Client: A threonine sits among leucines and alanines on a helix of my target, Salmonella pathogenicity island 2 protein C from Sodalis.

The target sequence is: MLNKFRSVPFLDNIHLSEKGDMVLMSIDNLPAQVYVSTLSFYFTILLDDTKNLSDTSMHYLTLLLAAHPDIHDYAVQLTAAGIWLGCYYDETLTNEALATELEKQLALARYLTNVVASLCITSQEARHEVEL

My starting minibinder is: SEEIKELVKKLVEEFLKNKNLKIKFSYSPDEDYRVKIVPVYRDGKALVIFVVQDKDGNVYVFKFTEKDNTLTELSDDEYKELNKLVEEFLKNQ

In silico complex, binder last:
Amino acid sequence: MLNKFRSVPFLDNIHLSEKGDMVLMSIDNLPAQVYVSTLSFYFTILLDDTKNLSDTSMHYLTLLLAAHPDIHDYAVQLTAAGIWLGCYYDETLTNEALATELEKQLALARYLTNVVASLCITSQEARHEVEL
Amino acid sequence: SEEIKELVKKLVEEFLKNKNLKIKFSYSPDEDYRVKIVPVYRDGKALVIFVVQDKDGNVYVFKFTEKDNTLTELSDDEYKELNKLVEEFLKNQ
């Protein structure tokens, strides 16, 4: 599996986590974490290192992803480490097909980074307004 | 669209078993329907939007909330908001 990722030119710094439970890397300078299973891997890209979205912002993000045309089945994870865009891939993908699919995921991640940043700013503004 | 609701119920059952890639690969692209699955996870529980398109291009959207185990089709107001978001997304491209 690691050799497959090493063949993709925009993936860098590929190594196992300290626990060995995931593969760590950079995708075009974004942090990525990959969870490998028997038949598939779950490729995640960090969108934002804040973990707090309001319920309203989370609903907006979910509907936006649903409204996005031609987007494959992507998932979003809100974790202690931040907000991640994930996609499952079949481990039998060719190296060329994988590179093509990861380019699509990266493009979406770049777009969503801007959306999430806007949502976090709006949530902070709402909190400050209430405190006043 | 009782037929669509039955399809989505089956998709929810498969989602709950696996919560991963297996849902995508168990749904064949040569079926009568195209399905998009949008899970968003917080606190280990998912909010999942299912977008179902039939052969005629009709779109049906369902929301499953794992925390309270409810499956509902979007309301008319939620469809209007979804369409507004589509328009706003396209303007910002």
């Amino acid at each position: 599996m690691l050799n497959k990722f090493r063949s993709v030119p925009f993936l860098d710094n590929i190594h196992l986590s300290e626990k060995g439970d995931m593969v760590l890397m950079s995708i075009d300078n974004l942090p990525a974490q990959v969870y490998v299973s028997t038949l598939s891997f779950y490729f995640t890209i960090l969108l934002d290192d804040t973990k707090n979205l309001s319920d309203t912002s989370m609903h907006y993000l979910t509907l936006l992803l649903a409204a996005h045309p031609d987007i494959h089945d992507y998932a979003v994870q809100l974790t202690a480490a931040g907000i991640w865009l994930g996609c499952y891939y079949d481990e039998t993908l060719t190296n060329e097909a994988l590179a093509t699919e990861l380019e699509k995921q990266l493009a979406l991640a770049r777009y969503l980074t801007n959306v999430v940043a806007s949502l976090c700013i709006t949530s902070q503004e709402a909190r400050h307004e209430v405190e006043l | 669209s009782e037929e669509i609701k039955e399809l989505v119920k089956k998709l929810v059952e498969e989602f709950l078993k696996n919560k991963n890639l297996k849902i995508k690969f168990s749904y064949s692209p040569d079926e009568d329907y195209r399905v998009k699955i949008v899970p968003v996870y917080r606190d280990g529980k998912a909010l999942v939007i299912f977008v179902v398109q039939d052969k005629d291009g009709n779109v049906y959207v369902f929301k499953f909330t794992e925390k309270d185990n409810t499956l509902t089709e979007l309301s008319d107001d939620e469809y209007k908001e979804l369409n507004k978001l589509v328009e706003e997304f396209l303007k910002n491209q």

How do they fit together?

Consultant: Every structure here is a model, and every effect on binding is an estimate with no experiment behind it. The binder's first strand pairs, through Pro39 and Tyr41, with the backbone of target Val76 and Leu78. Binder Val38, Val40 and Ile49 face the target helix that carries Thr62, and the binder's second helix covers target Leu63, Leu64 and Ala67.

Client: What does Leu85Trp do in that second helix?

Consultant: Predicted affinity is far lower. Binder Leu85 rests against target Tyr60 and Leu63, and with tryptophan there is no reliable model of the complex. Its double ring may be too bulky for the space between the helices.

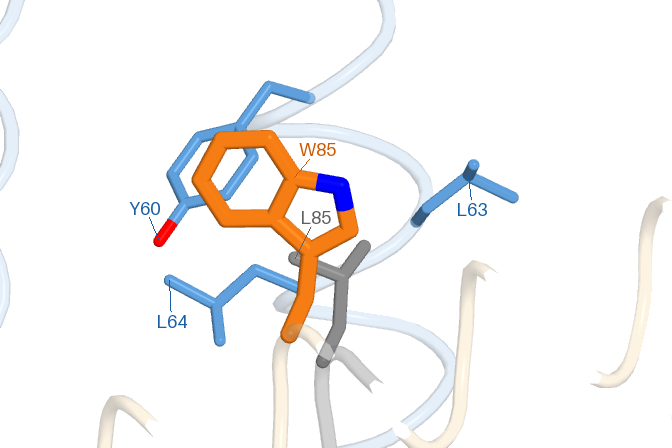
Leu85Trp laid onto the starting pose, with the old side chain gray, the new one orange, and target Tyr60, Leu63 and Leu64 blue. Here and below, any dashes link polar atoms that lie close in one sampled model; the text goes by what most predictions agree on, which may be fewer bonds.

Client: And Ile37Asn/Val38Gln, in the first strand?

Consultant: This variant has lower predicted affinity than the start. Binder Ile37 only grazes target Asp73 and Tyr74, while binder Val38 lies against target Leu65 and Ala66. A longer, polar glutamine may suit that nonpolar spot poorly, but the variant's placement is uncertain and either mutation could be responsible.

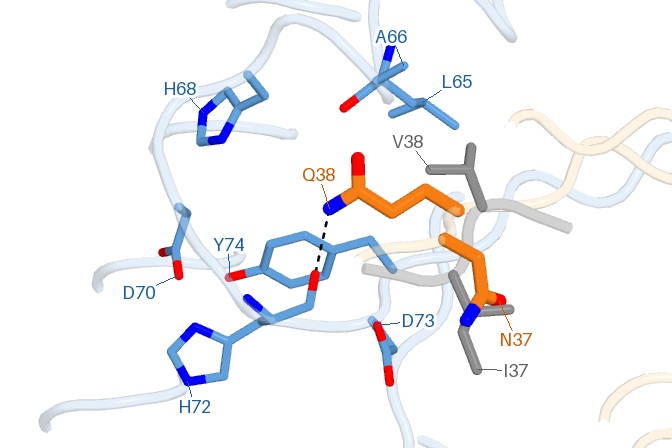
Ile37Asn/Val38Gln with target Leu65, Ala66, Asp73, Tyr74 and their neighbors.

Client: What about Glu78Tyr, in the second helix?

Consultant: Far lower predicted affinity, so the starting design stays. Binder Glu78 has only a glancing contact with target His59, and the variant takes up no dependable position. So faint a contact does not explain the loss.

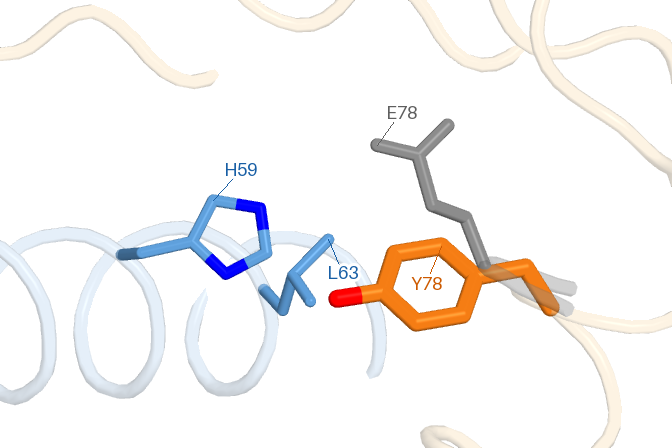
Glu78Tyr overlaid on the starting pose, near target His59 and Leu63.

Client: How does Val38Gly fare in the first strand?

Consultant: Predicted affinity is far higher, making this the best design so far. Valine's packing against target Leu65 and Ala66 gives way to glycine's light touch on target Thr62, Leu65 and Tyr74. Binder Leu21 gains contact with target Tyr42 and a backbone hydrogen bond to target Tyr88. Binder Lys36 trades hydrogen bonds to the backbone of target Leu65 and Ala66 for one to that of Asp70. Removing the side chain probably lets the strand settle more comfortably against the target helix.

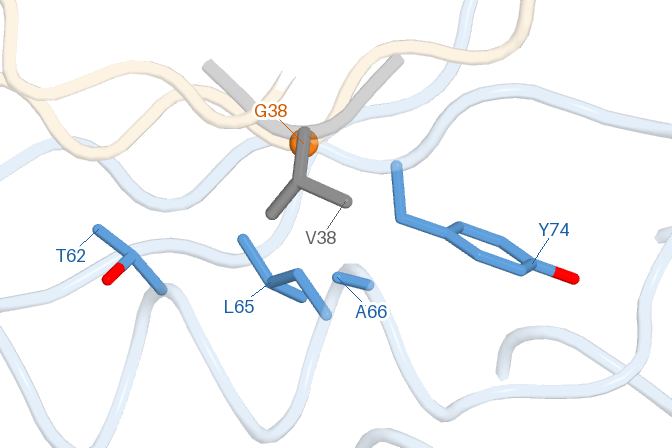
Val38Gly facing target Thr62, Leu65, Ala66 and Tyr74.

Client: With binder Gly38 carried forward, what does Val40Phe do?

Consultant: It leaves predicted affinity far lower. Binder Val40 nestles among target Met58, Leu61, Thr62 and Val76, where helix meets strand. The variant cannot be placed with confidence, and I suspect a hollow that fits valine has no room for an aromatic ring.

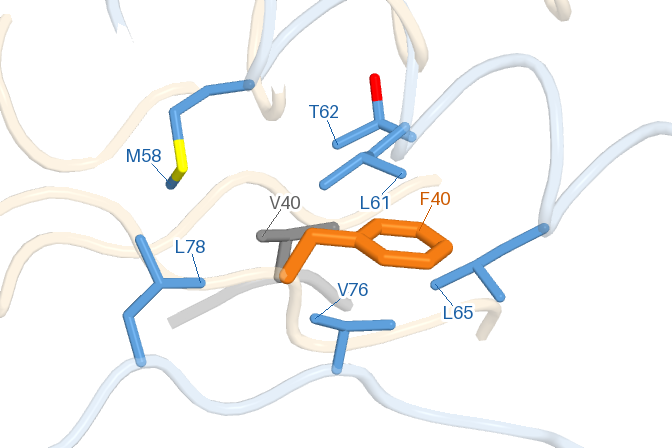
Val40Phe laid onto the earlier pose, among target Met58, Leu61, Thr62, Leu65, Val76 and Leu78.

Client: And Asn20Gln/Tyr41Arg, in a loop and the first strand?

Consultant: Predicted affinity comes out far lower. Binder Asn20 makes a backbone hydrogen bond to target Tyr88, while binder Tyr41 pairs with the target strand and leans on its Gln77. No trustworthy arrangement emerges for the variant. A flexible, charged arginine might unsettle the pairing, though the loop mutation could also contribute.

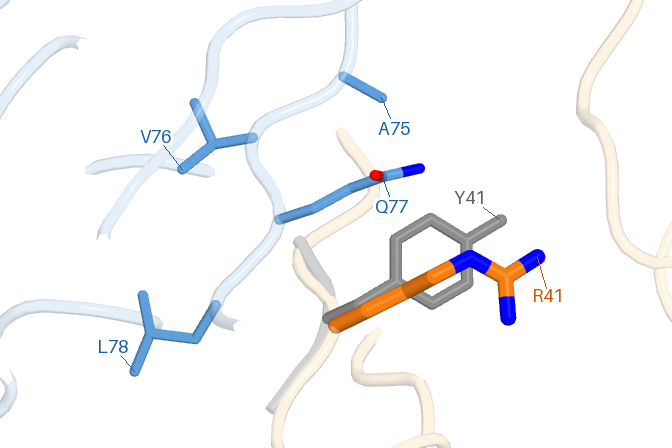
Tyr41Arg beside target Ala75, Val76, Gln77 and Leu78.

Client: What happens with Lys22Leu/Gly38Met, in the same loop and strand?

Consultant: The pair gives far lower predicted affinity. Beforehand, binder Lys22 has a backbone hydrogen bond to target Ser37 and binder Gly38 skims the target helix; afterward, the binding mode is unclear. Methionine plausibly crowds the space freed by removing valine. That fits the earlier glutamine result, although both come with a second mutation.

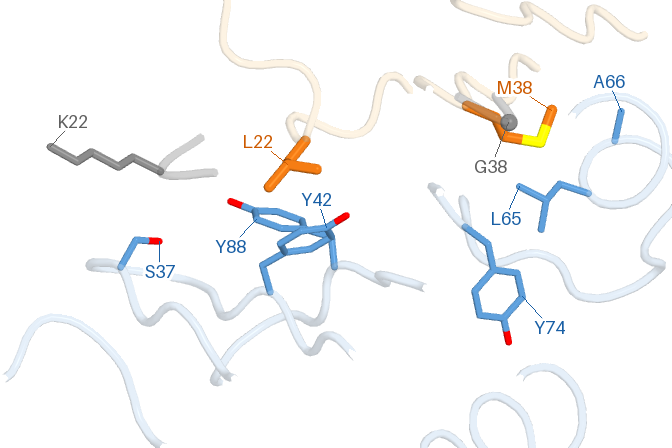
Lys22Leu/Gly38Met with target Ser37, Tyr42, Leu65, Ala66, Tyr74 and Tyr88.

Client: How about Glu78Gln, in the second helix?

Consultant: Predicted affinity is again far lower. Binder Glu78 now just brushes target Leu63, and the variant yields no convincing complex, so contacts offer little explanation. Both tyrosine and glutamine remove a negative charge, which suggests the charge matters, perhaps to the binder's own helix.

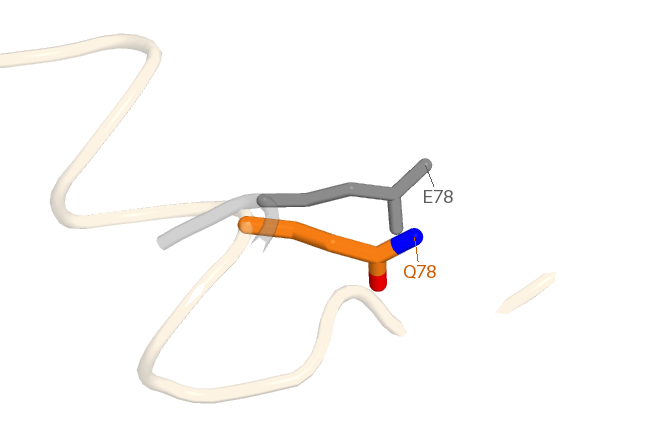
Glu78Gln overlaid on the earlier pose, with no target residue close enough to draw.

Client: And Gln93Val, at the binder's very end?

Consultant: That also has far lower predicted affinity. Binder Gln93 hardly reaches target Pro69, and the valine variant has no well-defined fit. The contacts leave this result unexplained.

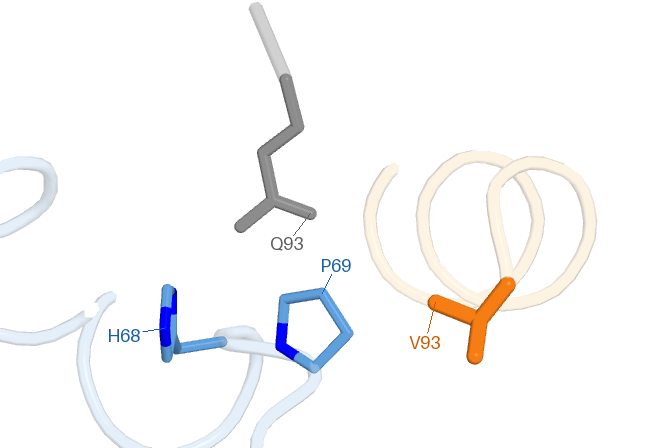
Gln93Val laid onto the earlier pose, near target His68 and Pro69.

Client: What does Tyr41Pro do in the first strand?

Consultant: Predicted affinity ends up far lower. Binder Tyr41 exchanges backbone hydrogen bonds with target Val76 and Leu78. Proline has no amide hydrogen to donate and tends to distort strands, so it probably breaks that pairing, though the variant's structure is too uncertain to show it.

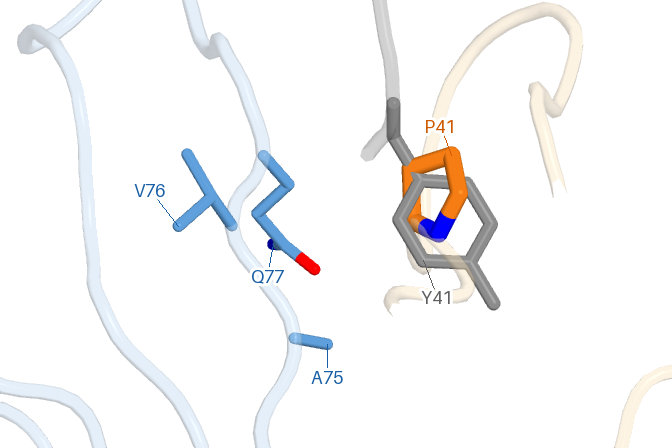
Tyr41Pro opposite target Ala75, Val76 and Gln77.

Client: What about Ile49Thr, in the second strand?

Consultant: Predicted affinity is higher, and Thr49 joins Gly38 in the best design so far. Isoleucine simply presses against target Thr62 and Ala66. Threonine keeps both contacts and adds side-chain and backbone hydrogen bonds to target Thr62, which also gains a backbone hydrogen bond from binder Gly38. Binder Leu21 loses its bond to target Tyr88, and binder Leu82 its contact with target Ala66. The likely benefit is a polar partner for the target's hydroxyl in largely nonpolar surroundings.

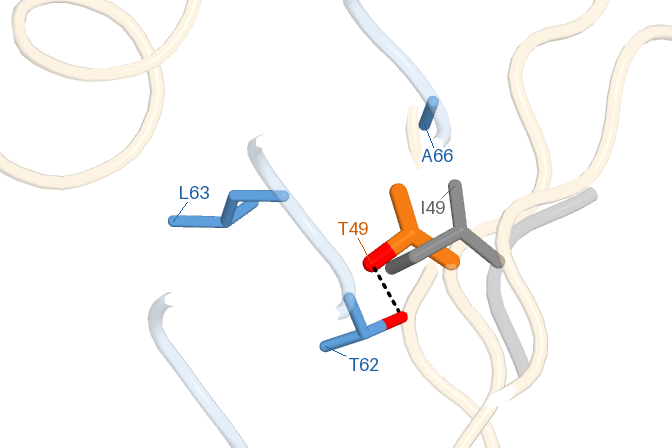
Ile49Thr against target Thr62, Leu63 and Ala66.

Client: From there, how does Ile37Asn/Val86Met compare?

Consultant: Predicted affinity is about the same, so neither is kept. At binder position 37, asparagine retains isoleucine's packing and backbone hydrogen bond with target Asp73. In the second helix, methionine meets target Ala67 as valine does. This tolerance hints that Val38Gln is the costly half of Ile37Asn/Val38Gln, though the backgrounds differ.

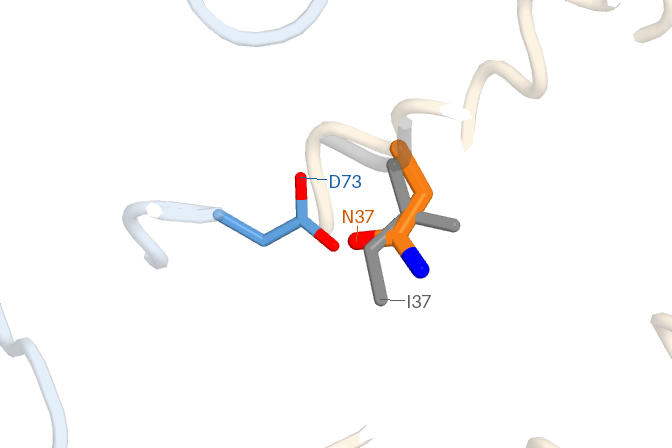
Ile37Asn next to target Asp73.

Client: And Tyr41Ile/Leu82Tyr, in the first strand and second helix?

Consultant: Together they give higher predicted affinity, and both enter the best design so far. Binder Ile41 preserves the pairing with target Val76 and Leu78 and the contact with Gln77. Binder Tyr82 spans target Leu63 and Ala67, where leucine covers only Ala67. Meanwhile, binder Lys36 loses a hydrogen bond to the backbone of target His72 and a salt bridge with Asp73. Isoleucine's preference for strands or tyrosine's broader surface could explain the gain, but their shares cannot be separated.

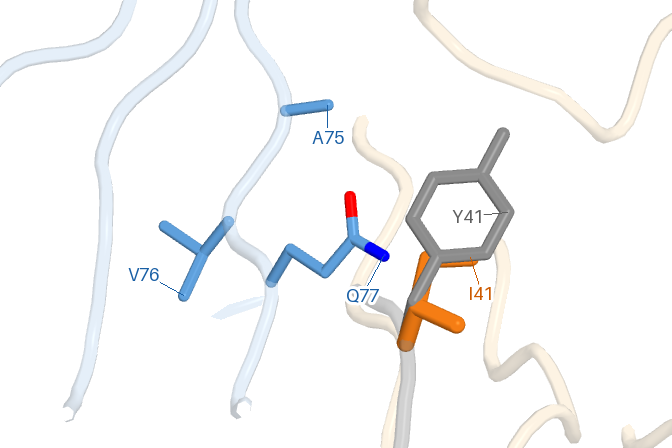
Tyr41Ile alongside target Ala75, Val76 and Gln77.

Client: What comes of Ile23Lys/Lys24Met, in the binder's loop?

Consultant: There is little change in predicted affinity. Binder residue 23 grazes target Tyr88 either way. Binder residue 24 swaps a faint touch on that tyrosine for packing against target Ala75, and binder Leu21 picks up target Gln77. These peripheral contacts seem to add little, and the pair is left behind.

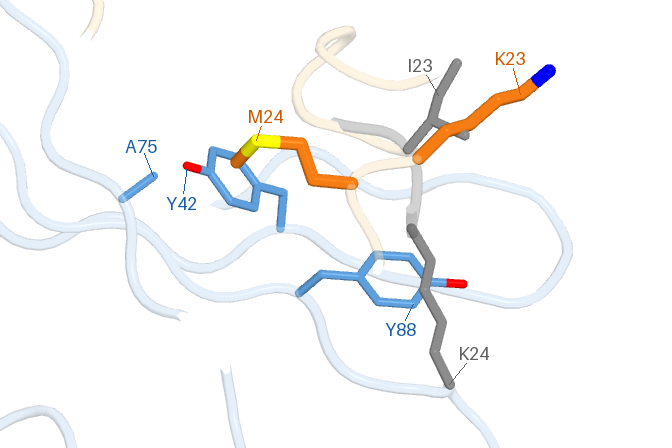
Ile23Lys/Lys24Met near target Tyr42, Ala75 and Tyr88.

Client: How does Leu85Phe do in the second helix?

Consultant: Predicted affinity holds level, so leucine stays. Both side chains lie against target Tyr60, Leu63 and Leu64, and binder Leu21 again gains target Gln77. A single ring apparently fits where tryptophan's double ring may not, although the tryptophan result belongs to the starting design.

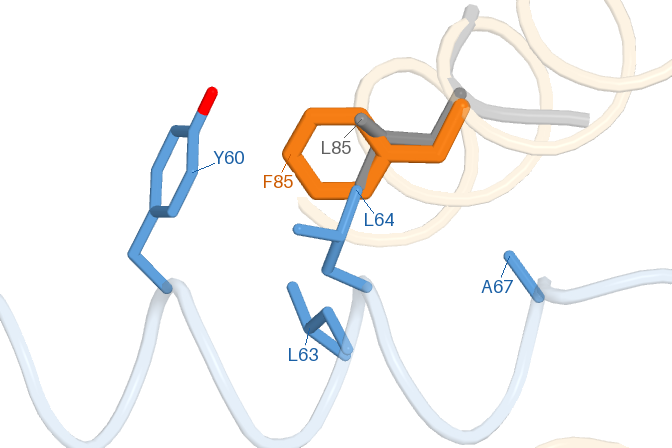
Leu85Phe among target Tyr60, Leu63, Leu64 and Ala67.

Client: And Ile37Thr, in the first strand?

Consultant: It makes no real difference to predicted affinity and is not adopted. Threonine keeps the backbone hydrogen bond to target Asp73 and replaces packing there with another hydrogen bond, while binder Lys36 loses contact with target Ala66. Water may compete for this loop aspartate, leaving little net gain.

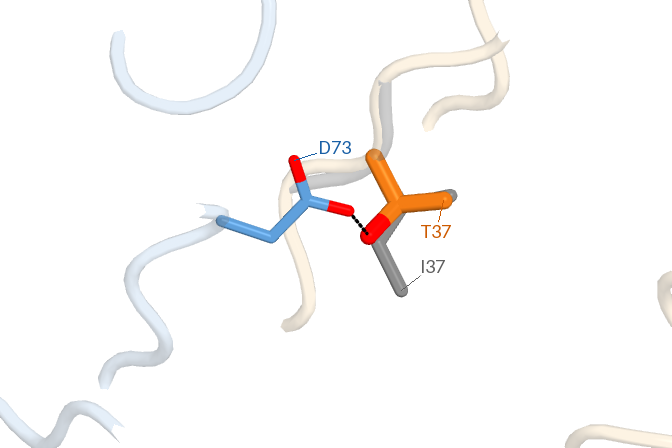
Ile37Thr beside target Asp73.

Client: What about Lys63Gln, in the third strand?

Consultant: Predicted affinity is essentially unchanged, and lysine remains. Glutamine still hydrogen bonds to target His59 but loses lysine's packing against it. Binder Lys36 regains its links to target His72 and Asp73, and binder Leu21 reaches target Gln77. A positive charge seems unnecessary at binder position 63.

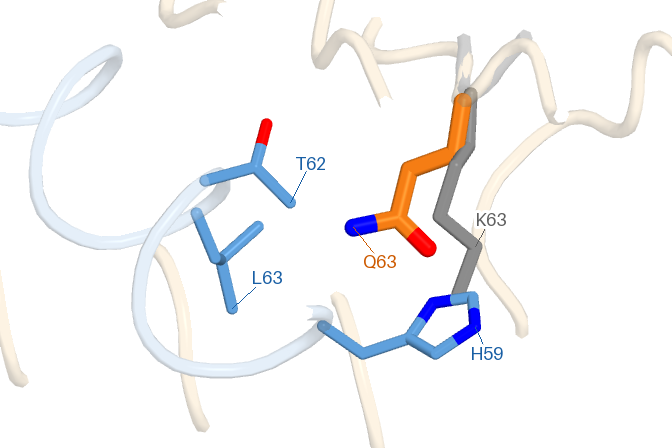
Lys63Gln with target His59, Thr62 and Leu63.

Client: And Leu74Ile/Leu85Phe, in a loop and the second helix?

Consultant: This variant roughly matches the best design so far in predicted affinity, so neither mutation is retained. Binder Ile74 sits against target Leu63, which leucine only brushes, and binder Phe85 keeps the contacts with target Tyr60, Leu63 and Leu64. That patch may already be adequately covered.

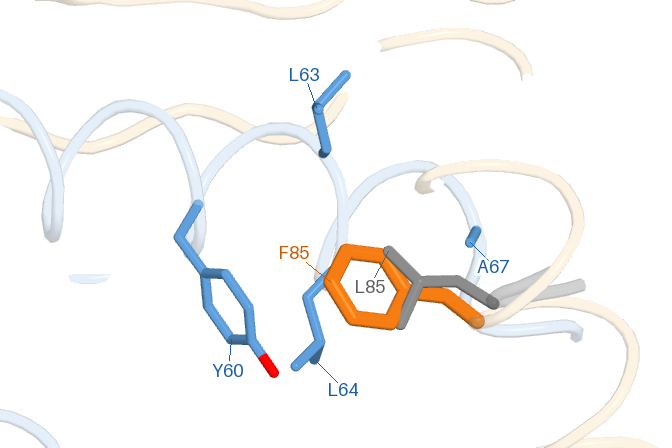
The Leu85Phe mutation of this pair, facing target Tyr60, Leu63, Leu64 and Ala67.

Client: Which design is best overall?

Consultant: The one carrying Val38Gly/Tyr41Ile/Ile49Thr/Leu82Tyr. Its predicted affinity is far higher than the start's, and its interface is modeled with confidence.

Its sequence is: SEEIKELVKKLVEEFLKNKNLKIKFSYSPDEDYRVKIGPVIRDGKALVTFVVQDKDGNVYVFKFTEKDNTLTELSDDEYKEYNKLVEEFLKNQ

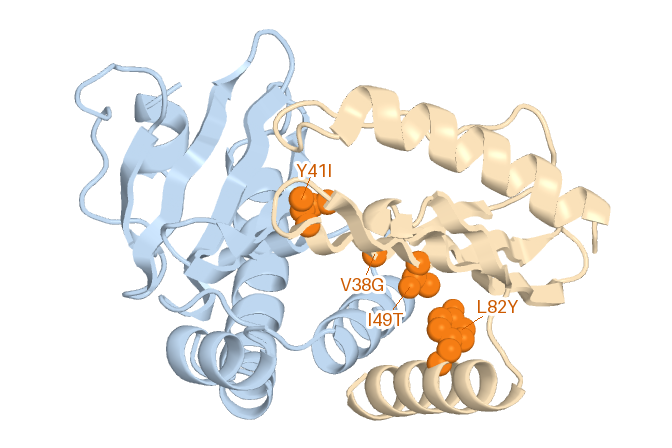
The final complex, with the target pale blue, the binder pale orange, and side chains that differ from the start as orange spheres.

Client: So what does this target want from a binder?

Consultant: The predictions favor a strand whose positions 39 and 41 pair with the backbone of target Val76 and Leu78, with a strand-friendly residue such as isoleucine at 41. Facing the target helix, they favor glycine at binder position 38, a compact valine at 40, and threonine at 49 to hydrogen bond with target Thr62.

In the binder's second helix, Tyr82, Leu85, Val86 and Phe89 supply nonpolar cover around target Leu63, Leu64 and Ala67. At the rim, binder Arg42 forms a salt bridge with target Asp55 and binder Lys36 bonds to target backbone, though no variant probes either. Binder positions 23, 24, 37, 63, 74 and 86 appear tolerant of the substitutions considered.

The predictions argue against bulk at binder positions 38 and 40, proline at 41 and tryptophan at 85. For less clear reasons, they also favor leaving binder Glu78 and Gln93 in place.